User: The site I want a nanobody to hold is awkward. One helix of the target carries R75, R76, R80 and R85, so it is strongly positive, yet I79, L81 and C84 lie among those arginines, and the strand residues V4 and A6 add another greasy patch. Negative E86 sits close by. A binder has to satisfy charge and bury grease in the same small area. The target is the ribonuclease P protein component from Nitrosospira multiformis, the protein partner of an RNA enzyme that trims precursor tRNAs.
Target: MLQVFAKPNGLLHSRLGLIVAGKIERLAVNRNRVKRVLREVFRARQEDMAGLDLVMRLRCRASDRSPVQLADEARRLMIRLQQCRE
Starting nanobody: QVQLVETGGGLVQPGGSLKLSCAASGSTFSSYGMGWYRQAPGKQRELVATMGRRGSTYSEDSVKGRFTISRDNAKNTVYLQMNSLKPEDTAVYYCNAFVLRRGIYEYWGQGTQVTVSS

Here is the predicted structure of the unmutated complex.
């Protein structure tokens, strides 16, 4: 459901970009709901990602699924990103 | 690039134990994070446990305390020790190697069947 990209940013913190295309989620309210879920997941692990800029792209409609499923996928991706840095 | 081969699956009674092995070849093993996933019939493949290049571990709540991931860099092998097995642990278990390039790149093994049944 999610794709993630990362690159070094030379900073002491991390930044998040989100790509939730209208062709994936047609309604603005649903796009904003997805973005809110992803920002909350990122914020919970933000310090662990210091020095990286992340981009999360939604690949398929998330409104057809539980918000818990989206959050869990994002959290697992961030854990694996952290493990790649070690 | 990297080839992964799982072994150690089988049939075991509830409460039993199995140890899965995943041998890596074709590339520098120490450059990858390693993980175990599983897929039960009719379900999506799910993460079980991962280990970073330098040994950090993560396990899903459903297996925490029962399953332990470990690696032996000298043998290019990652293990999953599975204790206190339950029928819901029945699945095909897949070894996974992952590395960060522009995104997370992954390599997969063929899978090994684990069946927990009386």
């Amino acid at each position: 459901m999610l794709q993630v990209f990362a690159k070094p940013n030379g900073l002491l913190h991390s930044r998040l970009g989100l790509i939730v295309a209208g062709k994936i989620e047609r309604l603005a309210v649903n796009r904003n709901r997805v973005k809110r879920v992803l920002r909350e997941v990122f914020r919970a692990r933000q310090e662990d990602m210091a020095g990286l800029d992340l981009v999360m792209r939604l690949r398929c409609r998330a409104s057809d699924r539980s918000p818990v499923q989206l959050a869990d996928e994002a959290r697992r991706l961030m854990i694996r990103l952290q493990q790649c840095r070690e | 690039q990297v080839q992964l081969v799982e072994t150690g699956g089988g049939l075991v009674q509830p409460g039993g134990s199995l140890k899965l092995s995943c041998a890596a070849s074709g590339s520098t093993f120490s450059s990858y994070g390693m993980g175990w996933y599983r897929q039960a019939p009719g379900k999506q493949r799910e993460l079980v446990a991962t280990m970073g290049r330098r040994g950090s571990t993560y396990s899903e709540d459903s297996v925490k305390g029962r399953f332990t991931i470990s690696r032996d860099n000298a043998k290019n092998t990652v293990y999953l020790q599975m204790n206190s097995l339950k029928p819901e642990d029945t699945a095909v278990y897949y070894c996974n190697a992952f590395v960060l390039r522009r995104g997370i790149y992954e390599y997969w093994g063929q899978g090994t069947q684990v069946t927990v049944s009386s």

Advisor: Two cautions first. Every structure and every binding effect discussed here is computed, plausible perhaps, but not measured. And the numbering simply runs along each chain, so it is not an antibody scheme. The starting nanobody is the first parent, and each variant is compared with the parent of the moment.

User: Start in CDR3, with R to L at position 101 and I to A at position 104 together. In the parent, R101 only grazes the target's A6, while I104 lies against V4, R80 and L81.

Advisor: The predicted effect is strongly negative, so the parent stays. The variant has no reliable placement, which leaves no new contacts to read. Alanine is much smaller than isoleucine and probably fills the greasy patch poorly, but the pair doesn't show how much each swap contributes.

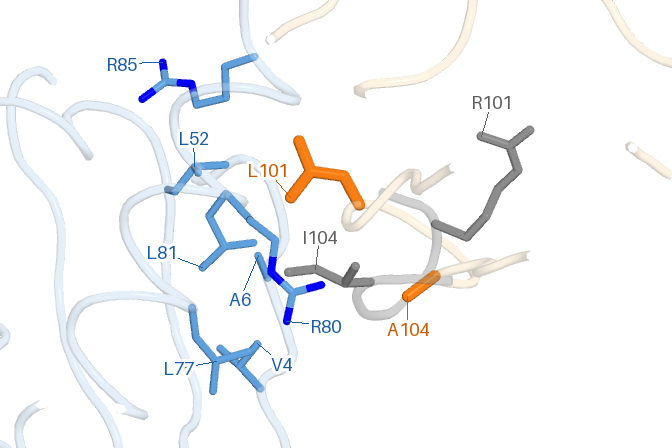
R to L at position 101 and I to A at position 104, laid onto the parent's pose near the target's V4, A6, R80 and L81 (old side chains gray, new ones orange, target residues blue). Each close-up shows one of several predicted models, with close polar atoms joined by dashes; the discussion ignores those that don't recur across predictions.

User: Next, G to S at position 52 in CDR2. G52 has only light contact with the target's Q83 and E86.

Advisor: Here the predicted effect is negative, and the parent is kept. The model can't settle on a pose for this variant. Serine is still small, but it adds a side chain where there was none, and crowding is a possible cause.

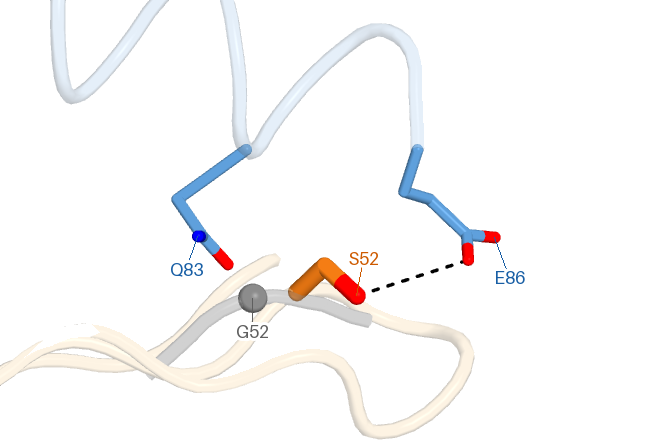
G to S at position 52, beside the target's Q83 and E86.

User: What about T to Y at position 50 with Y to N at position 58, both in CDR2? T50 rests on R80 and hydrogen-bonds to Q83 through both its backbone and its side chain. Y58 covers I79.

Advisor: Strongly negative, as predicted effects go, and the parent is unchanged. Again the pose is too uncertain to interpret. One swap puts a bulky ring in place of a small residue, and the other trades a ring for a short polar group that suits I79 less well. Either could be to blame.

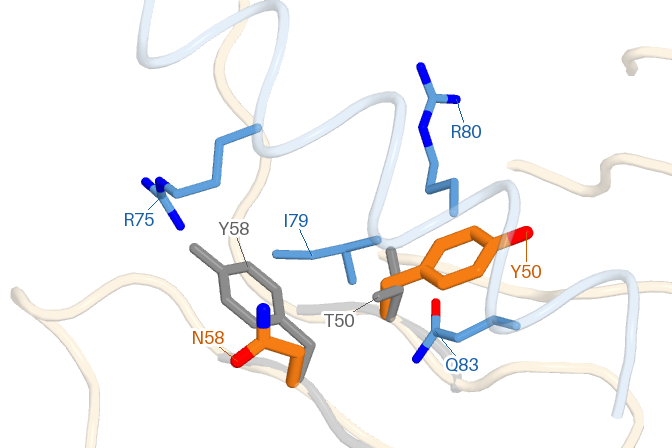
T to Y at position 50 and Y to N at position 58, laid onto the parent's pose near the target's R75, I79, R80 and Q83.

User: Then T to S at position 57 in CDR2, with E to V at position 106 in CDR3. T57 just brushes Q83, and E106 forms a salt bridge with R80.

Advisor: This variant is also set aside, with a strongly negative predicted effect and no dependable pose. Valine has no charge, so it can't pair with R80. That is the likelier cause, since threonine and serine are so alike, but the two swaps aren't tested apart.

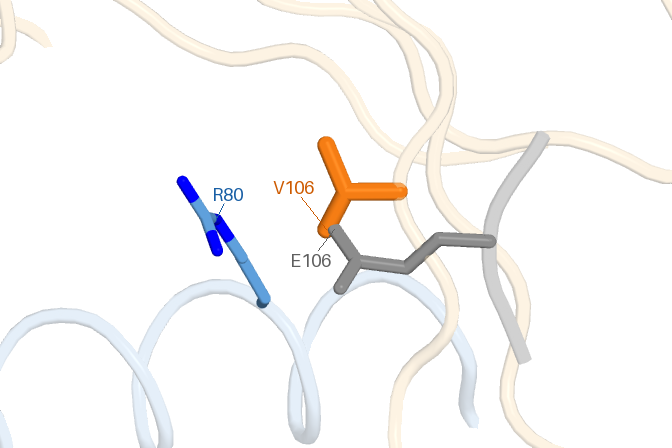
E to V at position 106, facing the target's R80.

User: Back to position 104, now with I to L alone. I104 still touches V4, R80 and L81.

Advisor: The predicted effect is neutral, and the swap is not carried forward. L104 stays against V4 and R80 and gains a backbone-to-backbone hydrogen bond with V4, but it loses L81. Elsewhere, T50 no longer rests on R80, and the salt bridge from the binder's E60 to R76 disappears. Leucine matches isoleucine in size and greasiness, which may be why so little changes overall.

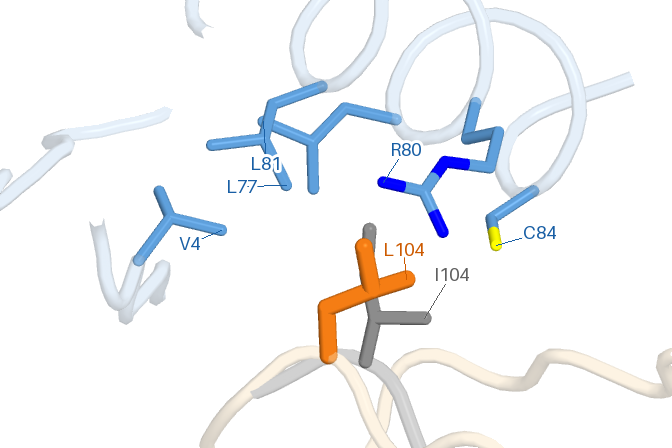
I to L at position 104, near the target's V4, R80, L81 and C84.

User: R to K at position 53 in CDR2 keeps the positive charge. R53 has only slight contact with Q83, C84 and E86.

Advisor: Even so, the predicted effect is strongly negative, and the parent stands. No pose is predicted with confidence. Charge alone can't account for this, because lysine has the same one, and the parent's light contacts don't explain so large a drop.

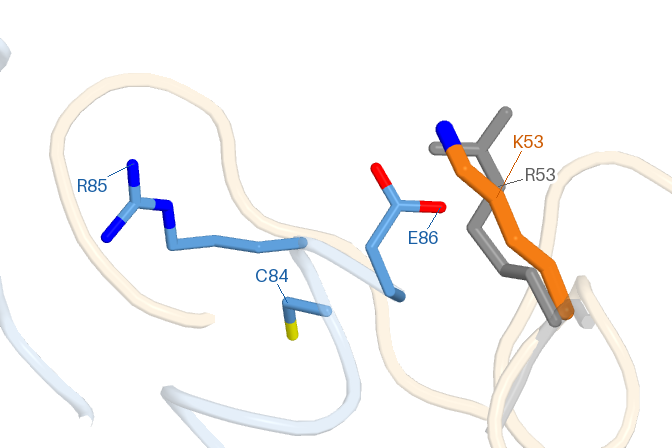
R to K at position 53, near the target's C84, R85 and E86.

User: R to E at position 102 in CDR3 reverses a charge. R102 meets the target through a backbone-to-backbone hydrogen bond with A6.

Advisor: The predicted effect is negative, so R102 remains. The variant's placement is unclear. An acid might seem welcome near so many arginines, but the parent shows no side-chain contact here, so the contacts give no reason for the loss.

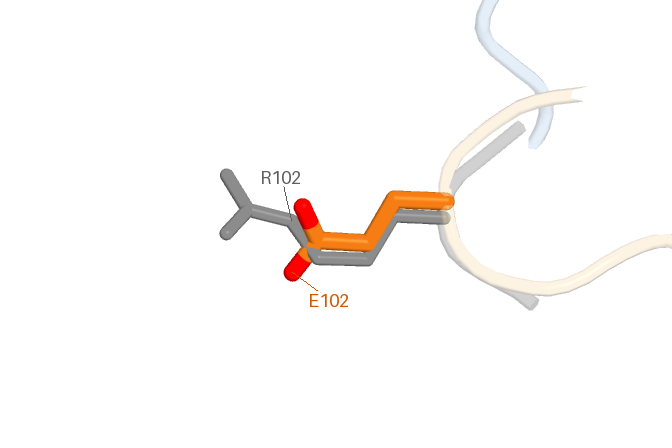
R to E at position 102, with no target residue close enough to be drawn.

User: T to Y at position 50 again, this time with R to N at position 54, also in CDR2. T50 has the contacts described before. R54 lies along E86, and its side chain hydrogen-bonds to E86's backbone.

Advisor: Another strongly negative predicted effect, and neither swap is kept. The model offers no trustworthy pose. Asparagine is shorter than arginine and uncharged, so it probably reaches E86 less well. The bulky tyrosine at position 50 may do harm too, and this pair can't separate them.

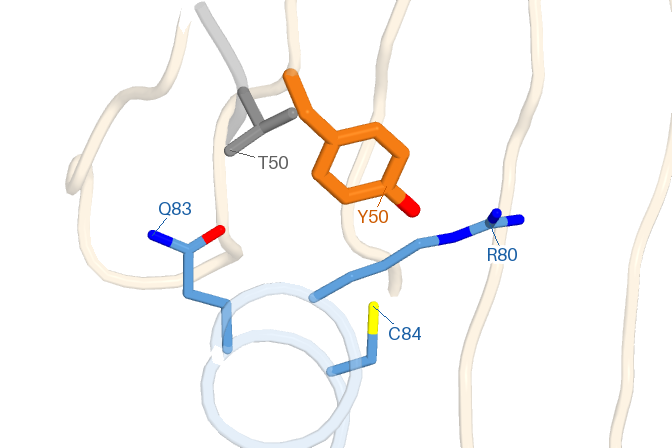
T to Y at position 50, near the target's R80, Q83 and C84.

User: S to Q at position 56 in CDR2, then. S56 uses its backbone to hydrogen-bond with Q83 and its side chain to hydrogen-bond with E86.

Advisor: That comes out strongly negative in the predictions, and S56 stays. There is no firm pose to inspect. Glutamine is polar as well, so its greater length is the more likely problem.

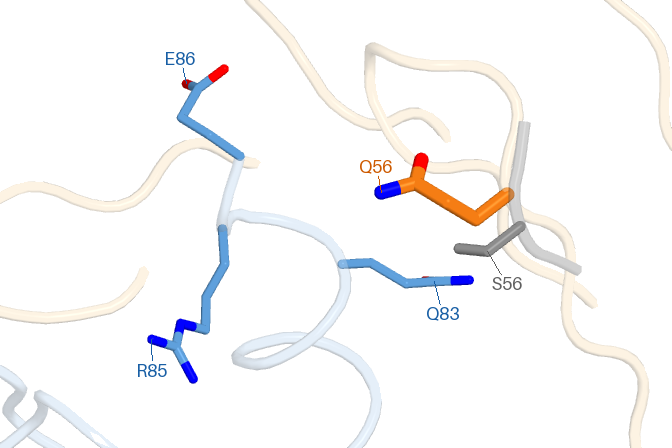
S to Q at position 56, near the target's Q83, R85 and E86.

User: Now G to A at position 33 in CDR1, with T to S at position 50. G33 has no steady contact with the target, and T50 has its usual ones with R80 and Q83.

Advisor: The predicted effect is strongly positive, and both swaps go into the new parent. A33 touches Q83 and C84, and its backbone hydrogen-bonds to R80. S50 still rests on R80 and keeps its side-chain bond to Q83, but not the backbone one. The whole pose shifts: L47 reaches R80, and R53 gains a backbone-to-backbone bond with Q83 and contact with C84, while F98 leaves Q83 and C84, and I104 leaves R80. Small side chains seem to suit this close contact, though the credit can't be divided.

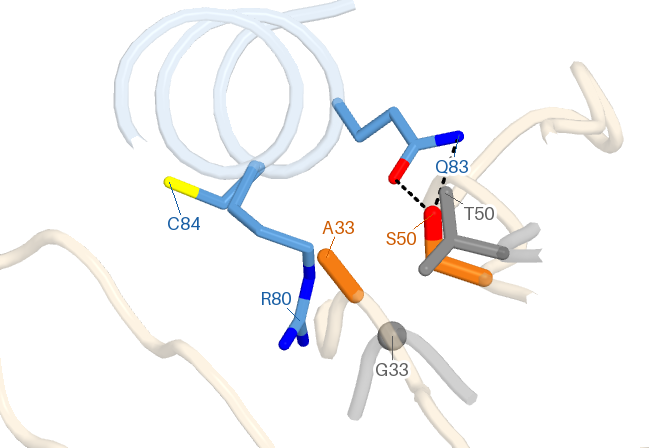
G to A at position 33 and T to S at position 50, near the target's R80, Q83 and C84.

User: From that parent, F to L at position 98 in CDR3. F98 now lies against R80 and L81.

Advisor: The predicted effect is positive, and L98 joins the parent. It keeps R80 and exchanges L81 for C84. A smaller, non-aromatic greasy side chain may simply fit the shifted pose better.

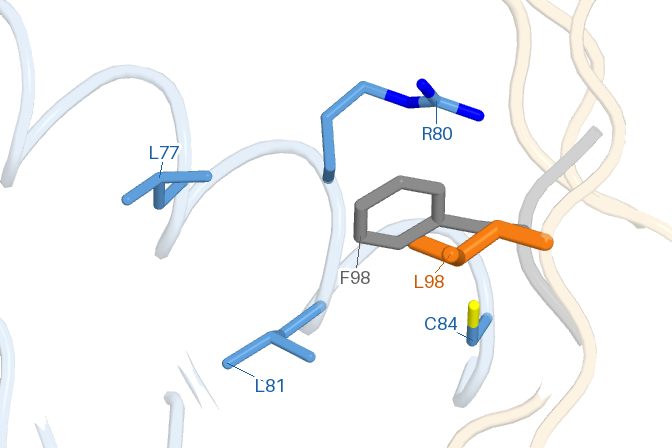
F to L at position 98, near the target's R80, L81 and C84.

User: And I to L at position 104 once more, in this new setting? I104 now touches A6 and L81 and shares a backbone-to-backbone hydrogen bond with A6.

Advisor: This time the predicted effect is positive, and L104 is carried forward. It keeps the backbone bond and L81, while the neighbouring L100 takes up the contact with A6. The same swap was neutral in the starting design, so its value seems to depend on the surroundings. Both residues are greasy and equal in size, so shape is the likely difference.

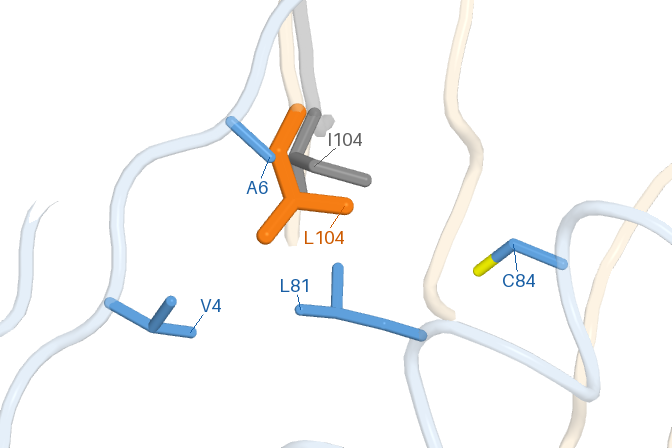
I to L at position 104, near the target's V4, A6, L81 and C84.

User: S to D at position 56 brings in a negative charge. In this parent, S56 hydrogen-bonds through its backbone to Q83 and E86, and through its side chain to E86.

Advisor: No real change is predicted, and S56 is retained. D56 keeps only the backbone bond to Q83, plausibly because its charge repels E86. R53 gains contact with E86 and L104 with A6, but R53's side chain loses its bond to C84's backbone, and L100 loses R85.

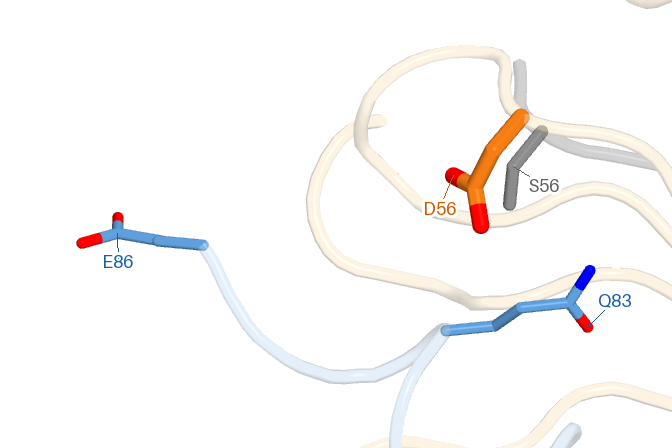
S to D at position 56, near the target's Q83 and E86.

User: G to K at position 52? G52 still makes only light contact with Q83 and E86.

Advisor: The predicted effect is strongly negative, so glycine stays. K52 does lie against Q83 and E86, and Y58 gains a hydrogen bond to R75. But R53 loses its bonds to Q83 and C84 and its contact with C84. The long side chain probably pushes its neighbour out of place, so more contact at one position isn't a better interface.

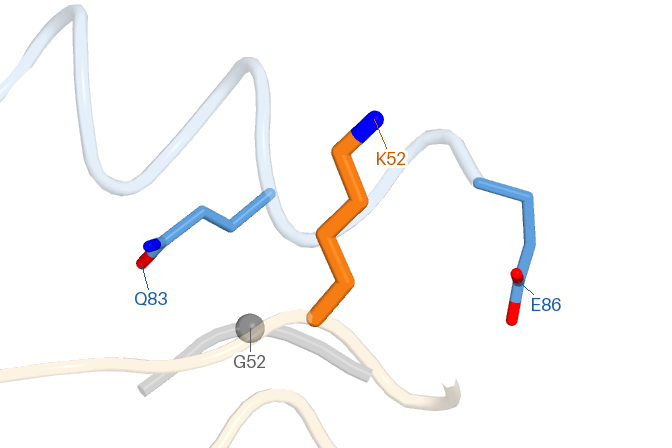
G to K at position 52, near the target's Q83 and E86.

User: G to R at position 35 in CDR1, with L to K at position 98. G35 just reaches R80, and L98 covers R80 and C84.

Advisor: Strongly negative again by prediction, and the parent holds. The pose can't be relied on. Both swaps bring positive charge towards R80, so repulsion is a fair inference, with the shares unknown.

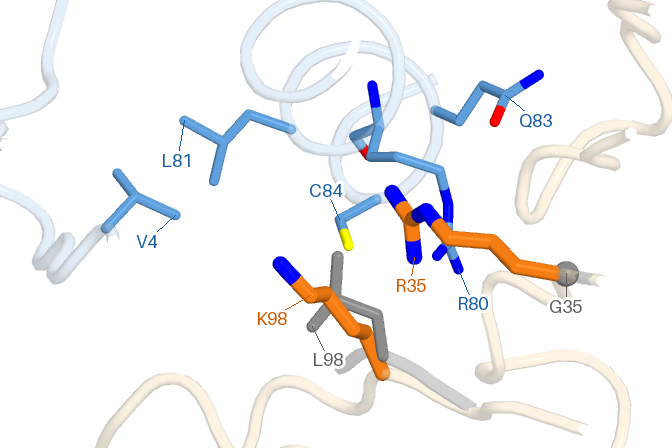
G to R at position 35 and L to K at position 98, laid onto the parent's pose near the target's R80, L81, Q83 and C84.

User: Finally, G to S at position 35 with S to T at position 56. G35 just reaches R80, and S56 has its bonds to Q83 and E86.

Advisor: The predicted effect is negative, and neither swap is kept. S35 still only skims R80, and T56 keeps its backbone bond to Q83 but loses both bonds to E86. Y37 and E106 gain contacts with R80, the latter a salt bridge, and L104 gains A6. Against that, A33 loses its bond to R80, and S50 its contact there. Added bulk at both positions may disturb the fit, but the pair can't say which matters.

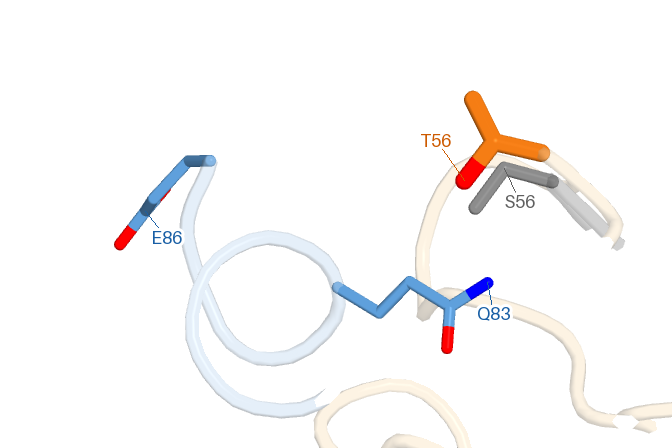
S to T at position 56, near the target's Q83 and E86.

User: So which design is best overall?

Advisor: The last parent, which carries A33, S50, L98 and L104. Its predicted gain over the starting design is large, and its modelled interface is confident.
Best design: QVQLVETGGGLVQPGGSLKLSCAASGSTFSSYAMGWYRQAPGKQRELVASMGRRGSTYSEDSVKGRFTISRDNAKNTVYLQMNSLKPEDTAVYYCNALVLRRGLYEYWGQGTQVTVSS

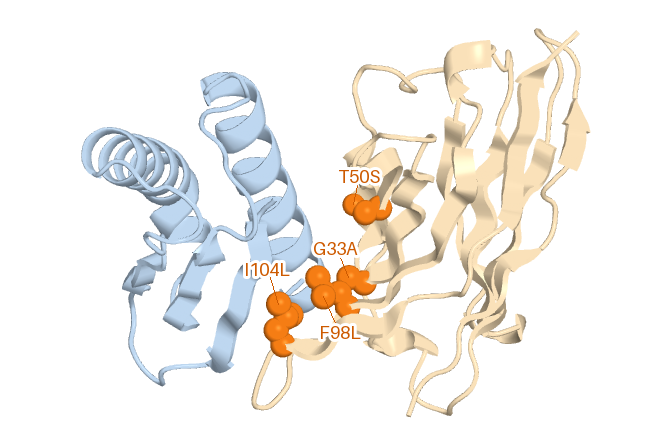
The whole complex, with the target pale blue, the nanobody pale orange, and the side chains at positions 33, 50, 98 and 104 as orange spheres.

User: What does this target want from a binder?

Advisor: The predictions favor small residues where CDR1 and CDR2 meet R80, Q83 and C84. Alanine at 33 and serine at 50 do well together, and tyrosine at 50 appears only in losing pairs. Position 52 favors glycine, since both serine and lysine do worse.

Near E86, keep arginine at 53, where even lysine fails, and probably at 54, where asparagine is tried only alongside another swap. Serine suits 56: aspartate merely equals it, glutamine is much worse, and threonine loses in a pair.

CDR3 should offer medium-sized greasy side chains to L81, C84 and A6. Leucine is favored at 98 and, in the improved setting, at 104. Alanine at 104 and lysine at 98 both sit in losing pairs. L100 also lies on this patch, but is untested.

For the arginines, E60 pairs with R76 in the final model. E106 is worth keeping, though its bridge to R80 comes and goes between models, and its loss is tested only in a pair. Acids don't help everywhere, as position 102 shows. Y58 covers R76 and I79, and asparagine there is tried only in a losing pair.

Above all, avoid bulk in the tight CDR2 spots and extra positive charge facing R80.